# Fitting a minibinder to a CYTH domain

The surface in question, on a CYTH domain-containing protein from Chitinophagaceae, spans a helix, a loop bearing a tryptophan, and neighbouring strands. A 94-residue minibinder covers it with two helices. Every structure and outcome here is computed, and none has been tested in the laboratory.

Target: MKRIEKEFVFHYPLKHKVVRDLKIVTEHVGDLVIEGKGYFNPDASPIDVFDRYSVDIDFVKWNGTDIRLVLEVTGQLEDLEEAAIRYFAGQLENAAKAA

Starting binder: SPEEESKRKAIEEIRDLIVTAIERNGTDSPRAMQALYELLMLMATVEGSEEHIKLLEESKEALKKNPRETIIKIMKAMGEDGLAEFLEEKAAQE

Predicted complex (target, then binder):
């Protein structure tokens, strides 16, 4: 497979931990819509998805508002990038299987 | 109602993100204050408050000049006195 650069849209569930009755409960509070570009490098290690794939996130939208800066200042952007990479890799693999 | 529950959950998460941004960056960061502005705008949008949205839009120039003071003023005007007090207390410790 050749090197690929492709736009993507990825829906990421936003979840919130609260304490209820002395227990930690995870609640779904909405979805983030992530828009960006994904890259595939066929010459990188076949074992590590993060060597073979990368992303540049352009927007992270919550109810249409871009909150990418918020994720930077709260230290959450790296986790979001990892999720986007896994999504992009899965999307490319599914497309290759359908071909 | 499910809609009101969803709004409450979203507002609680926005508050937690505001606290996290302040704790990680302190109170003297223009970038952090800009992020707080974006979170307060999102809160006003979730509330569906045209009054608060207008307040935030009218505050853009003040935010450039006096970032922290403007955020505190917006928080108080939106009824987020707890967040305003938290930010004021953090600023006093710095």

Each mutant is built from and compared with the parent, meaning the best design so far.

## Helix 1 beside the target helix

Binder R24 hydrogen-bonds to the backbone of target V73 and rests against T74. What does R24H do?

Prediction: The swap is strongly deleterious, and the mutant has no reliable pose. Histidine probably lacks the reach to make arginine's backbone bond.

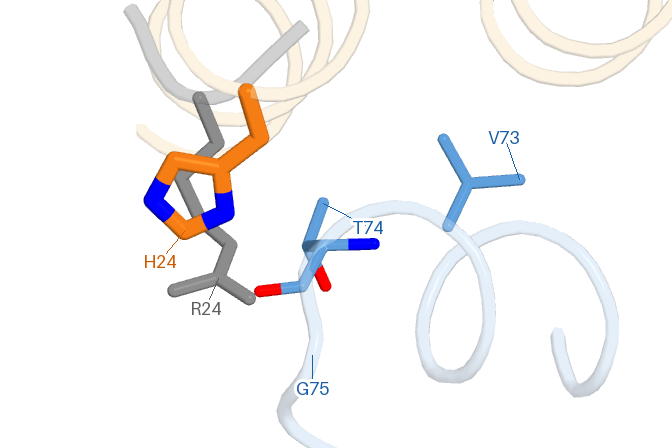
R24H beside target V73, T74 and G75, with the old side chain gray, the new one orange and target residues blue. Only one of the repeated predictions is pictured each time, with dashes for its possible hydrogen bonds; the description keeps to bonds found in a majority of the models.

Binder A21 only grazes target V73 and T74. How does A21L fare?

Prediction: This is strongly deleterious, leaving no dependable binding arrangement. The space here may fit little more than a methyl group.

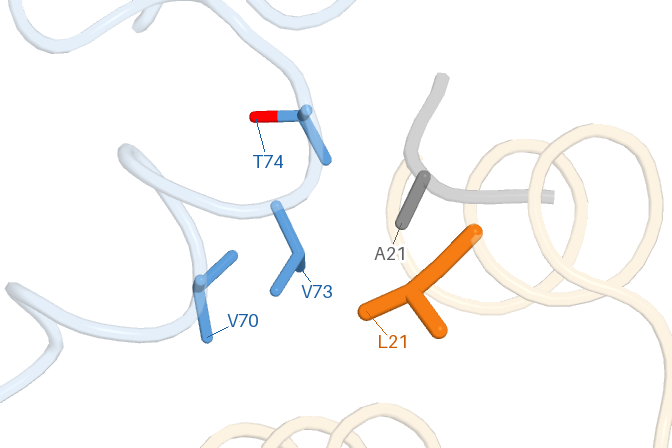
A21L with target V70, V73 and T74.

## Along the target loop and helix

Binder L42, on helix 2, lies against target W62. What follows from L42V?

Prediction: Valine is strongly beneficial, and this mutant becomes the parent. V42 keeps target W62 and adds T65, which binder M41 now also meets, while binder L17 and A35 ease off target T74 and V73, respectively. The shorter side chain may let helix 2 settle closer to the loop.

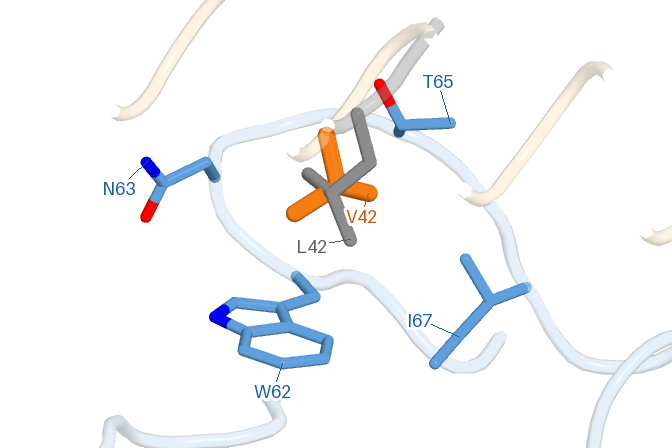
L42V with target W62, N63, T65 and I67.

Binder T20 sits against target T74. Does T20I change anything?

Prediction: The effect is neutral, so the parent stays. I20 still meets T74, and binder T45 gains a hydrogen bond to target N63. The hydroxyl at position 20 seems dispensable.

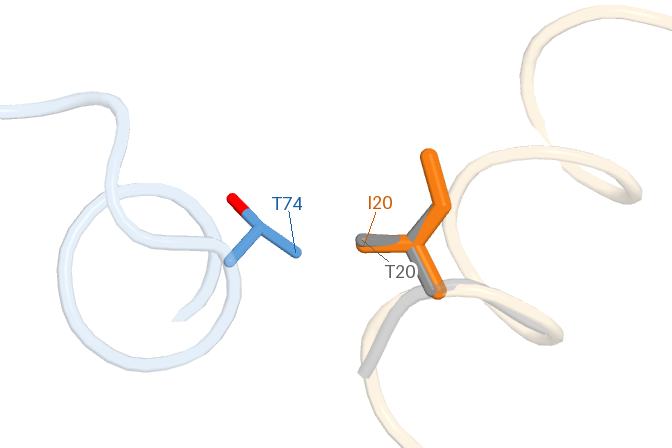
T20I with target T74.

Binder R31 forms a salt bridge with target E72. What happens with R31Q?

Prediction: The swap is neutral and is not kept. Q31 loses the bridge and merely brushes target L69 and V73, suggesting that this charge pair adds little.

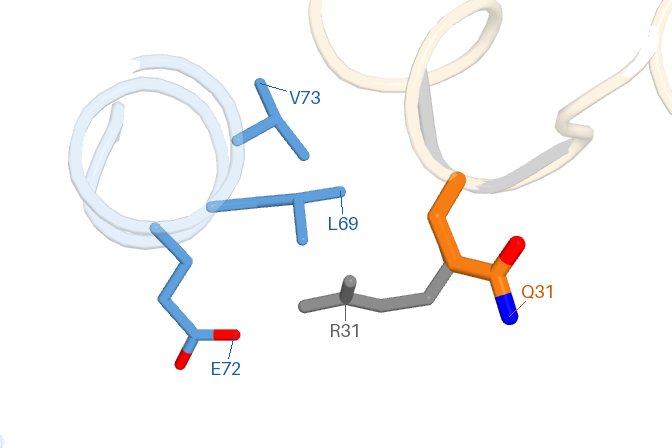
R31Q with target L69, E72 and V73.

Binder R31 pairs with target E72, and binder L39 leans on target V70. What if R31F and L39S come together?

Prediction: The pair is strongly deleterious, with no credible pose. Serine may give up nonpolar packing, or phenylalanine may fit poorly; their effects cannot be separated.

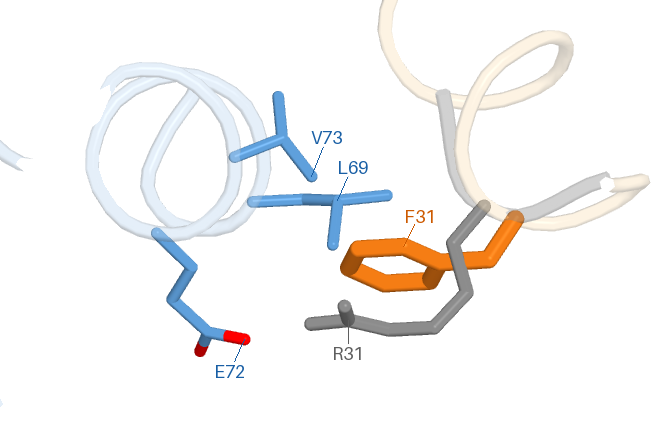
R31F, laid onto the parent's pose, with target L69, E72 and V73.

And L39Y alone, at that same contact with target V70?

Prediction: Tyrosine is strongly deleterious, and the binder cannot be placed with confidence. A bulky ring with a polar tip likely suits this nonpolar spot less well than leucine.

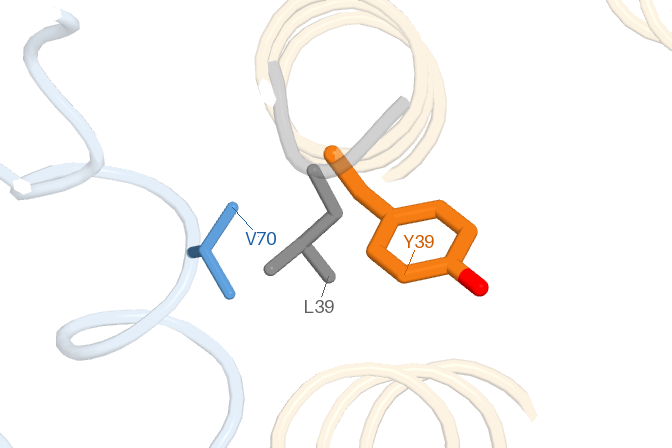
L39Y with target V70.

Binder E38 skims target T65, D66, I67, L69 and V70, while binder M43 has no steady target contact. What comes of E38D with M43Q?

Prediction: Together they are beneficial, and both pass into the parent. D38 still touches lightly, Q43 remains off the interface, and binder T45 gains a hydrogen bond to target N63. A shorter acid may fit better beside the loop, but neither swap can be credited alone.

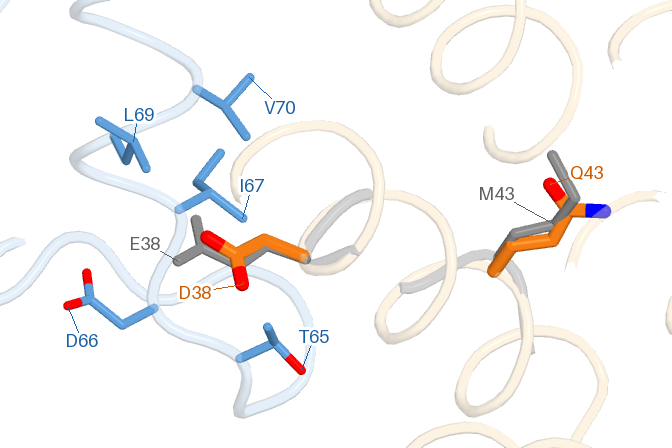
E38D and M43Q with target T65, D66, I67, L69 and V70.

## Around the target helix

Binder I22 makes no lasting contact with the target. Does I22V matter?

Prediction: It is neutral, and the parent is unchanged. V22 also stays clear of the target, and the binder's fold presumably tolerates the missing carbon.

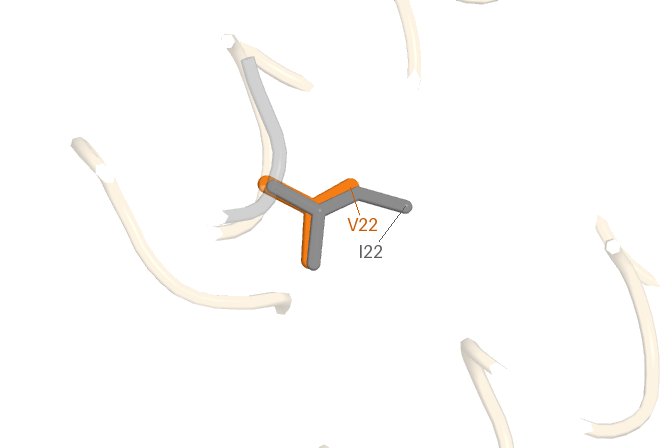
I22V, with no target residue near enough to draw.

Binder A32 just reaches target V73. What does A32F bring?

Prediction: The result is strongly deleterious. F32 finds no steady target contact, and binder R24 loses its bond to the V73 backbone. The ring may disturb how this end of the binder sits.

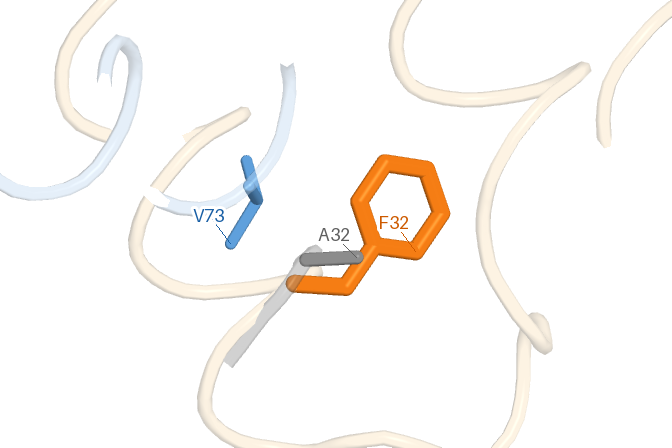
A32F with target V73.

Binder R31 bridges to target E72, and binder Q34 lies on target L69. How do R31L and Q34L perform together?

Prediction: The combination is deleterious. Both leucines meet target L69, and L31 also touches E72 and V73. The pose shifts, with binder S6 and K7 taking over from K9 and E13 at target E27 and V29. Added nonpolar contact may come at the expense of the overall fit.

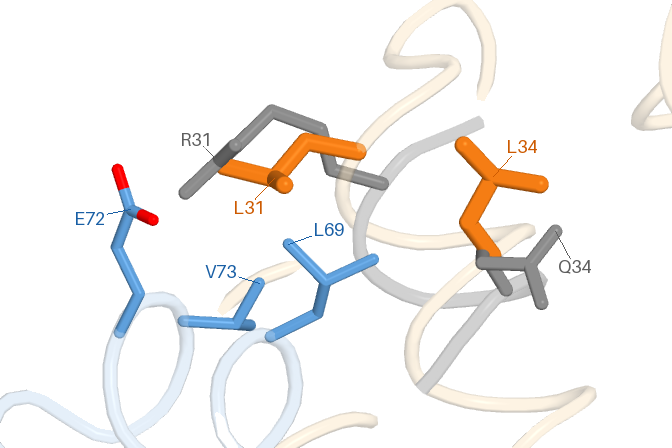
R31L and Q34L with target L69, E72 and V73.

## Across the strands, loop and helix

Binder E12 brushes target R20, and binder L17 lightly touches target W62, T74 and Q76. What of E12W with L17Q?

Prediction: This pair is deleterious. W12 has no steady partner, while Q17 meets target T74 and hydrogen-bonds to Q76. The pose moves, and binder K9 and E13 lose target E27 and V29. The new bond apparently does not make up for the rearrangement, which either swap could cause.

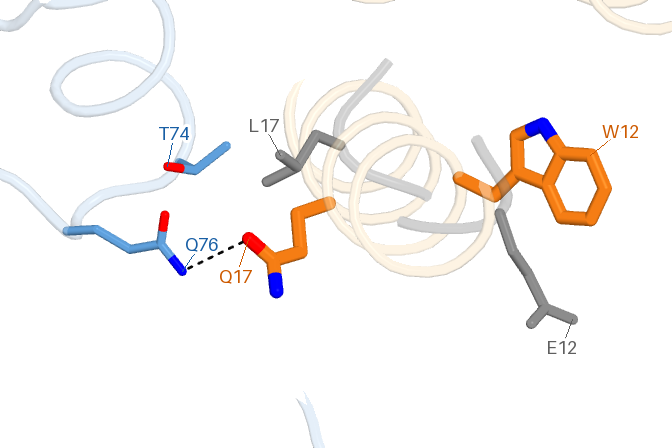
L17Q and E12W, with the old binder laid onto the new pose, beside target T74 and Q76.

Return to binder R24, which holds the backbone of target V73 and touches T74. Where does R24Q lead?

Prediction: Glutamine is deleterious. Q24 keeps no steady target contact, and the binder shifts on the strands. As with histidine, a shorter side chain seems unable to anchor this end.

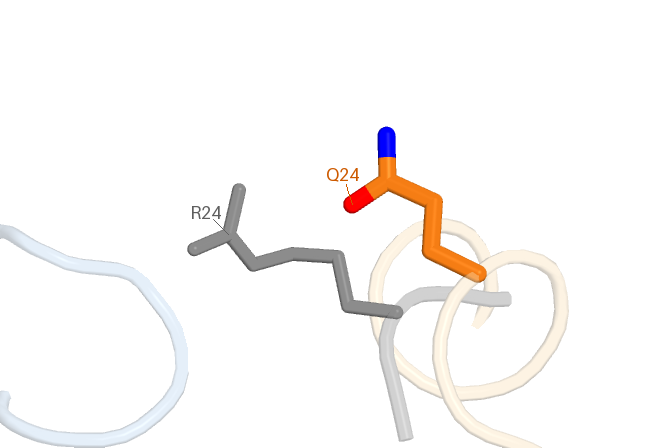
R24Q, with the old binder laid onto the new pose and no target residue near enough to draw.

Binder E13 hydrogen-bonds to target H16 and lies against V29 and W62; binder T45 bonds to target N63. What do E13W and T45F do?

Prediction: They are strongly deleterious. W13 spreads over target L14, H16, V29 and W62, and F45 only grazes N63 and T65. Both hydrogen bonds are gone, but the contacts do not reveal whether that or the bulk of either ring is responsible.

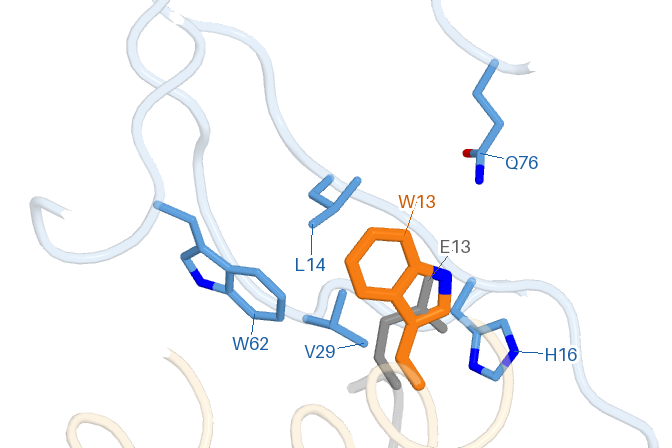
E13W with target L14, H16, V29, W62 and Q76.

Binder I14 presses on target W62. How does its isomer compare in I14L?

Prediction: Leucine is deleterious. It still touches W62, so the contacts offer no explanation; the position of the branch may matter.

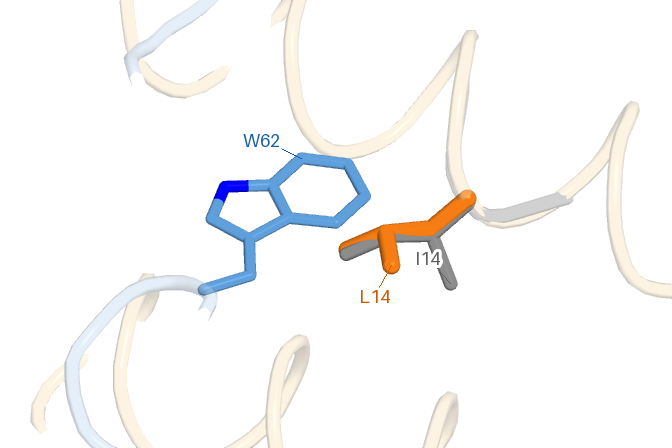
I14L with target W62.

Binder D38 sits loosely by target T65, D66, L69 and V70. What is the effect of D38M?

Prediction: The change is deleterious. M38 settles on target T65, but the hydrogen bonds from binder E13 to target H16 and binder T45 to target N63 disappear. A longer side chain may nudge the helices out of place.

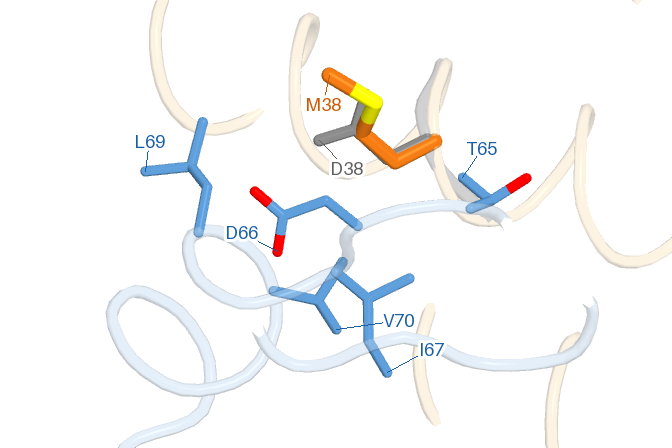
D38M with target T65, D66, I67, L69 and V70.

Binder R31 still pairs with target E72. What if R31E reverses its charge?

Prediction: Reversal is strongly deleterious, and no trustworthy pose emerges. Since uncharged glutamine is tolerated, repulsion from E72 is the likely cause. Removing an attraction and introducing a repulsion can have very different costs.

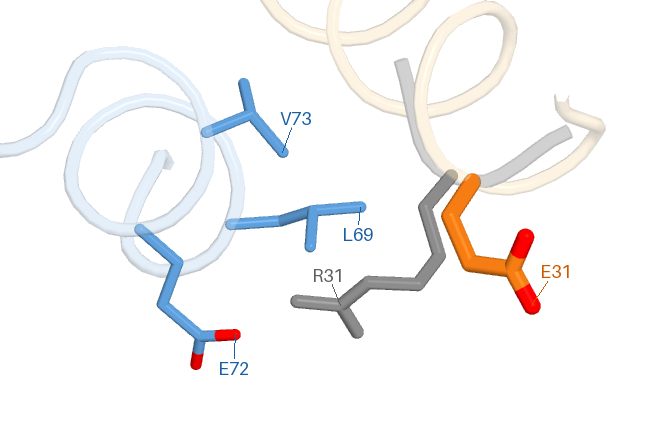
R31E, laid onto the parent's pose, with target L69, E72 and V73.

Binder E13 bonds to target H16 and touches V29 and W62. What does E13K do there?

Prediction: Lysine is beneficial and is carried forward. K13 lies along target L14, H16, V29 and W62 and hydrogen-bonds to the backbone of target K15, although binder T45 loses target N63. Tryptophan reaches the same side chains, so lysine's merit may be a slim, flexible stem whose tip finds the backbone.

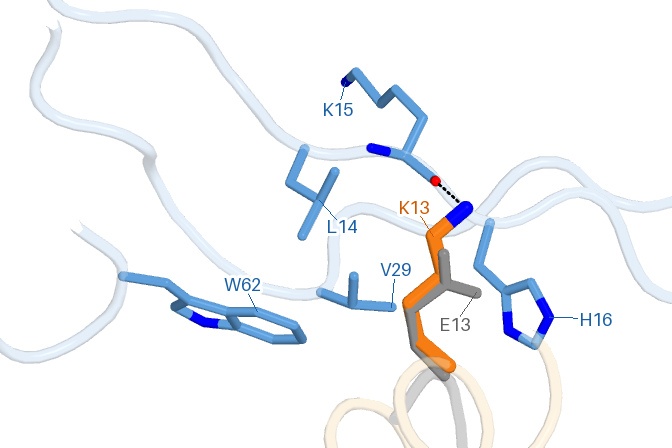
E13K with target L14, K15, H16, V29 and W62.

## The whole interface

The best design carries E13K, E38D, L42V and M43Q, a set predicted to be strongly beneficial relative to the start.

Final binder: SPEEESKRKAIEKIRDLIVTAIERNGTDSPRAMQALYDLLMVQATVEGSEEHIKLLEESKEALKKNPRETIIKIMKAMGEDGLAEFLEEKAAQE

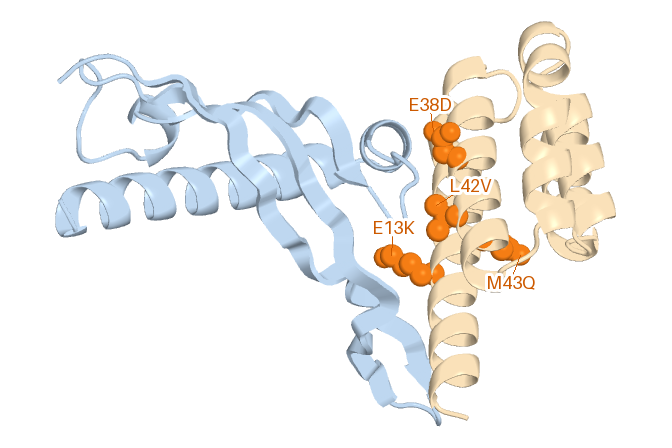
The final complex, with the target pale blue, the binder pale orange and side chains that differ from the start as orange spheres.

What does this target want? At its strands, the predictions favor lysine at binder position 13, lying across target H16 and reaching the K15 backbone. At its loop, they favor beta-branched nonpolar residues, binder I14 and V42, against target W62. Nearby, they prefer a short aspartate to methionine at binder position 38, though its advantage over glutamate is seen only alongside Q43.

At the target helix, they favor binder R24 reaching the backbone of target V73, binder L39 on target V70, and small residues at binder positions 21 and 32. Binder position 20 accepts threonine or isoleucine, and 31 accepts arginine or glutamine. The predictions argue against bulk at binder positions 21, 32 and 39, a shorter side chain at 24, and a negative charge facing target E72.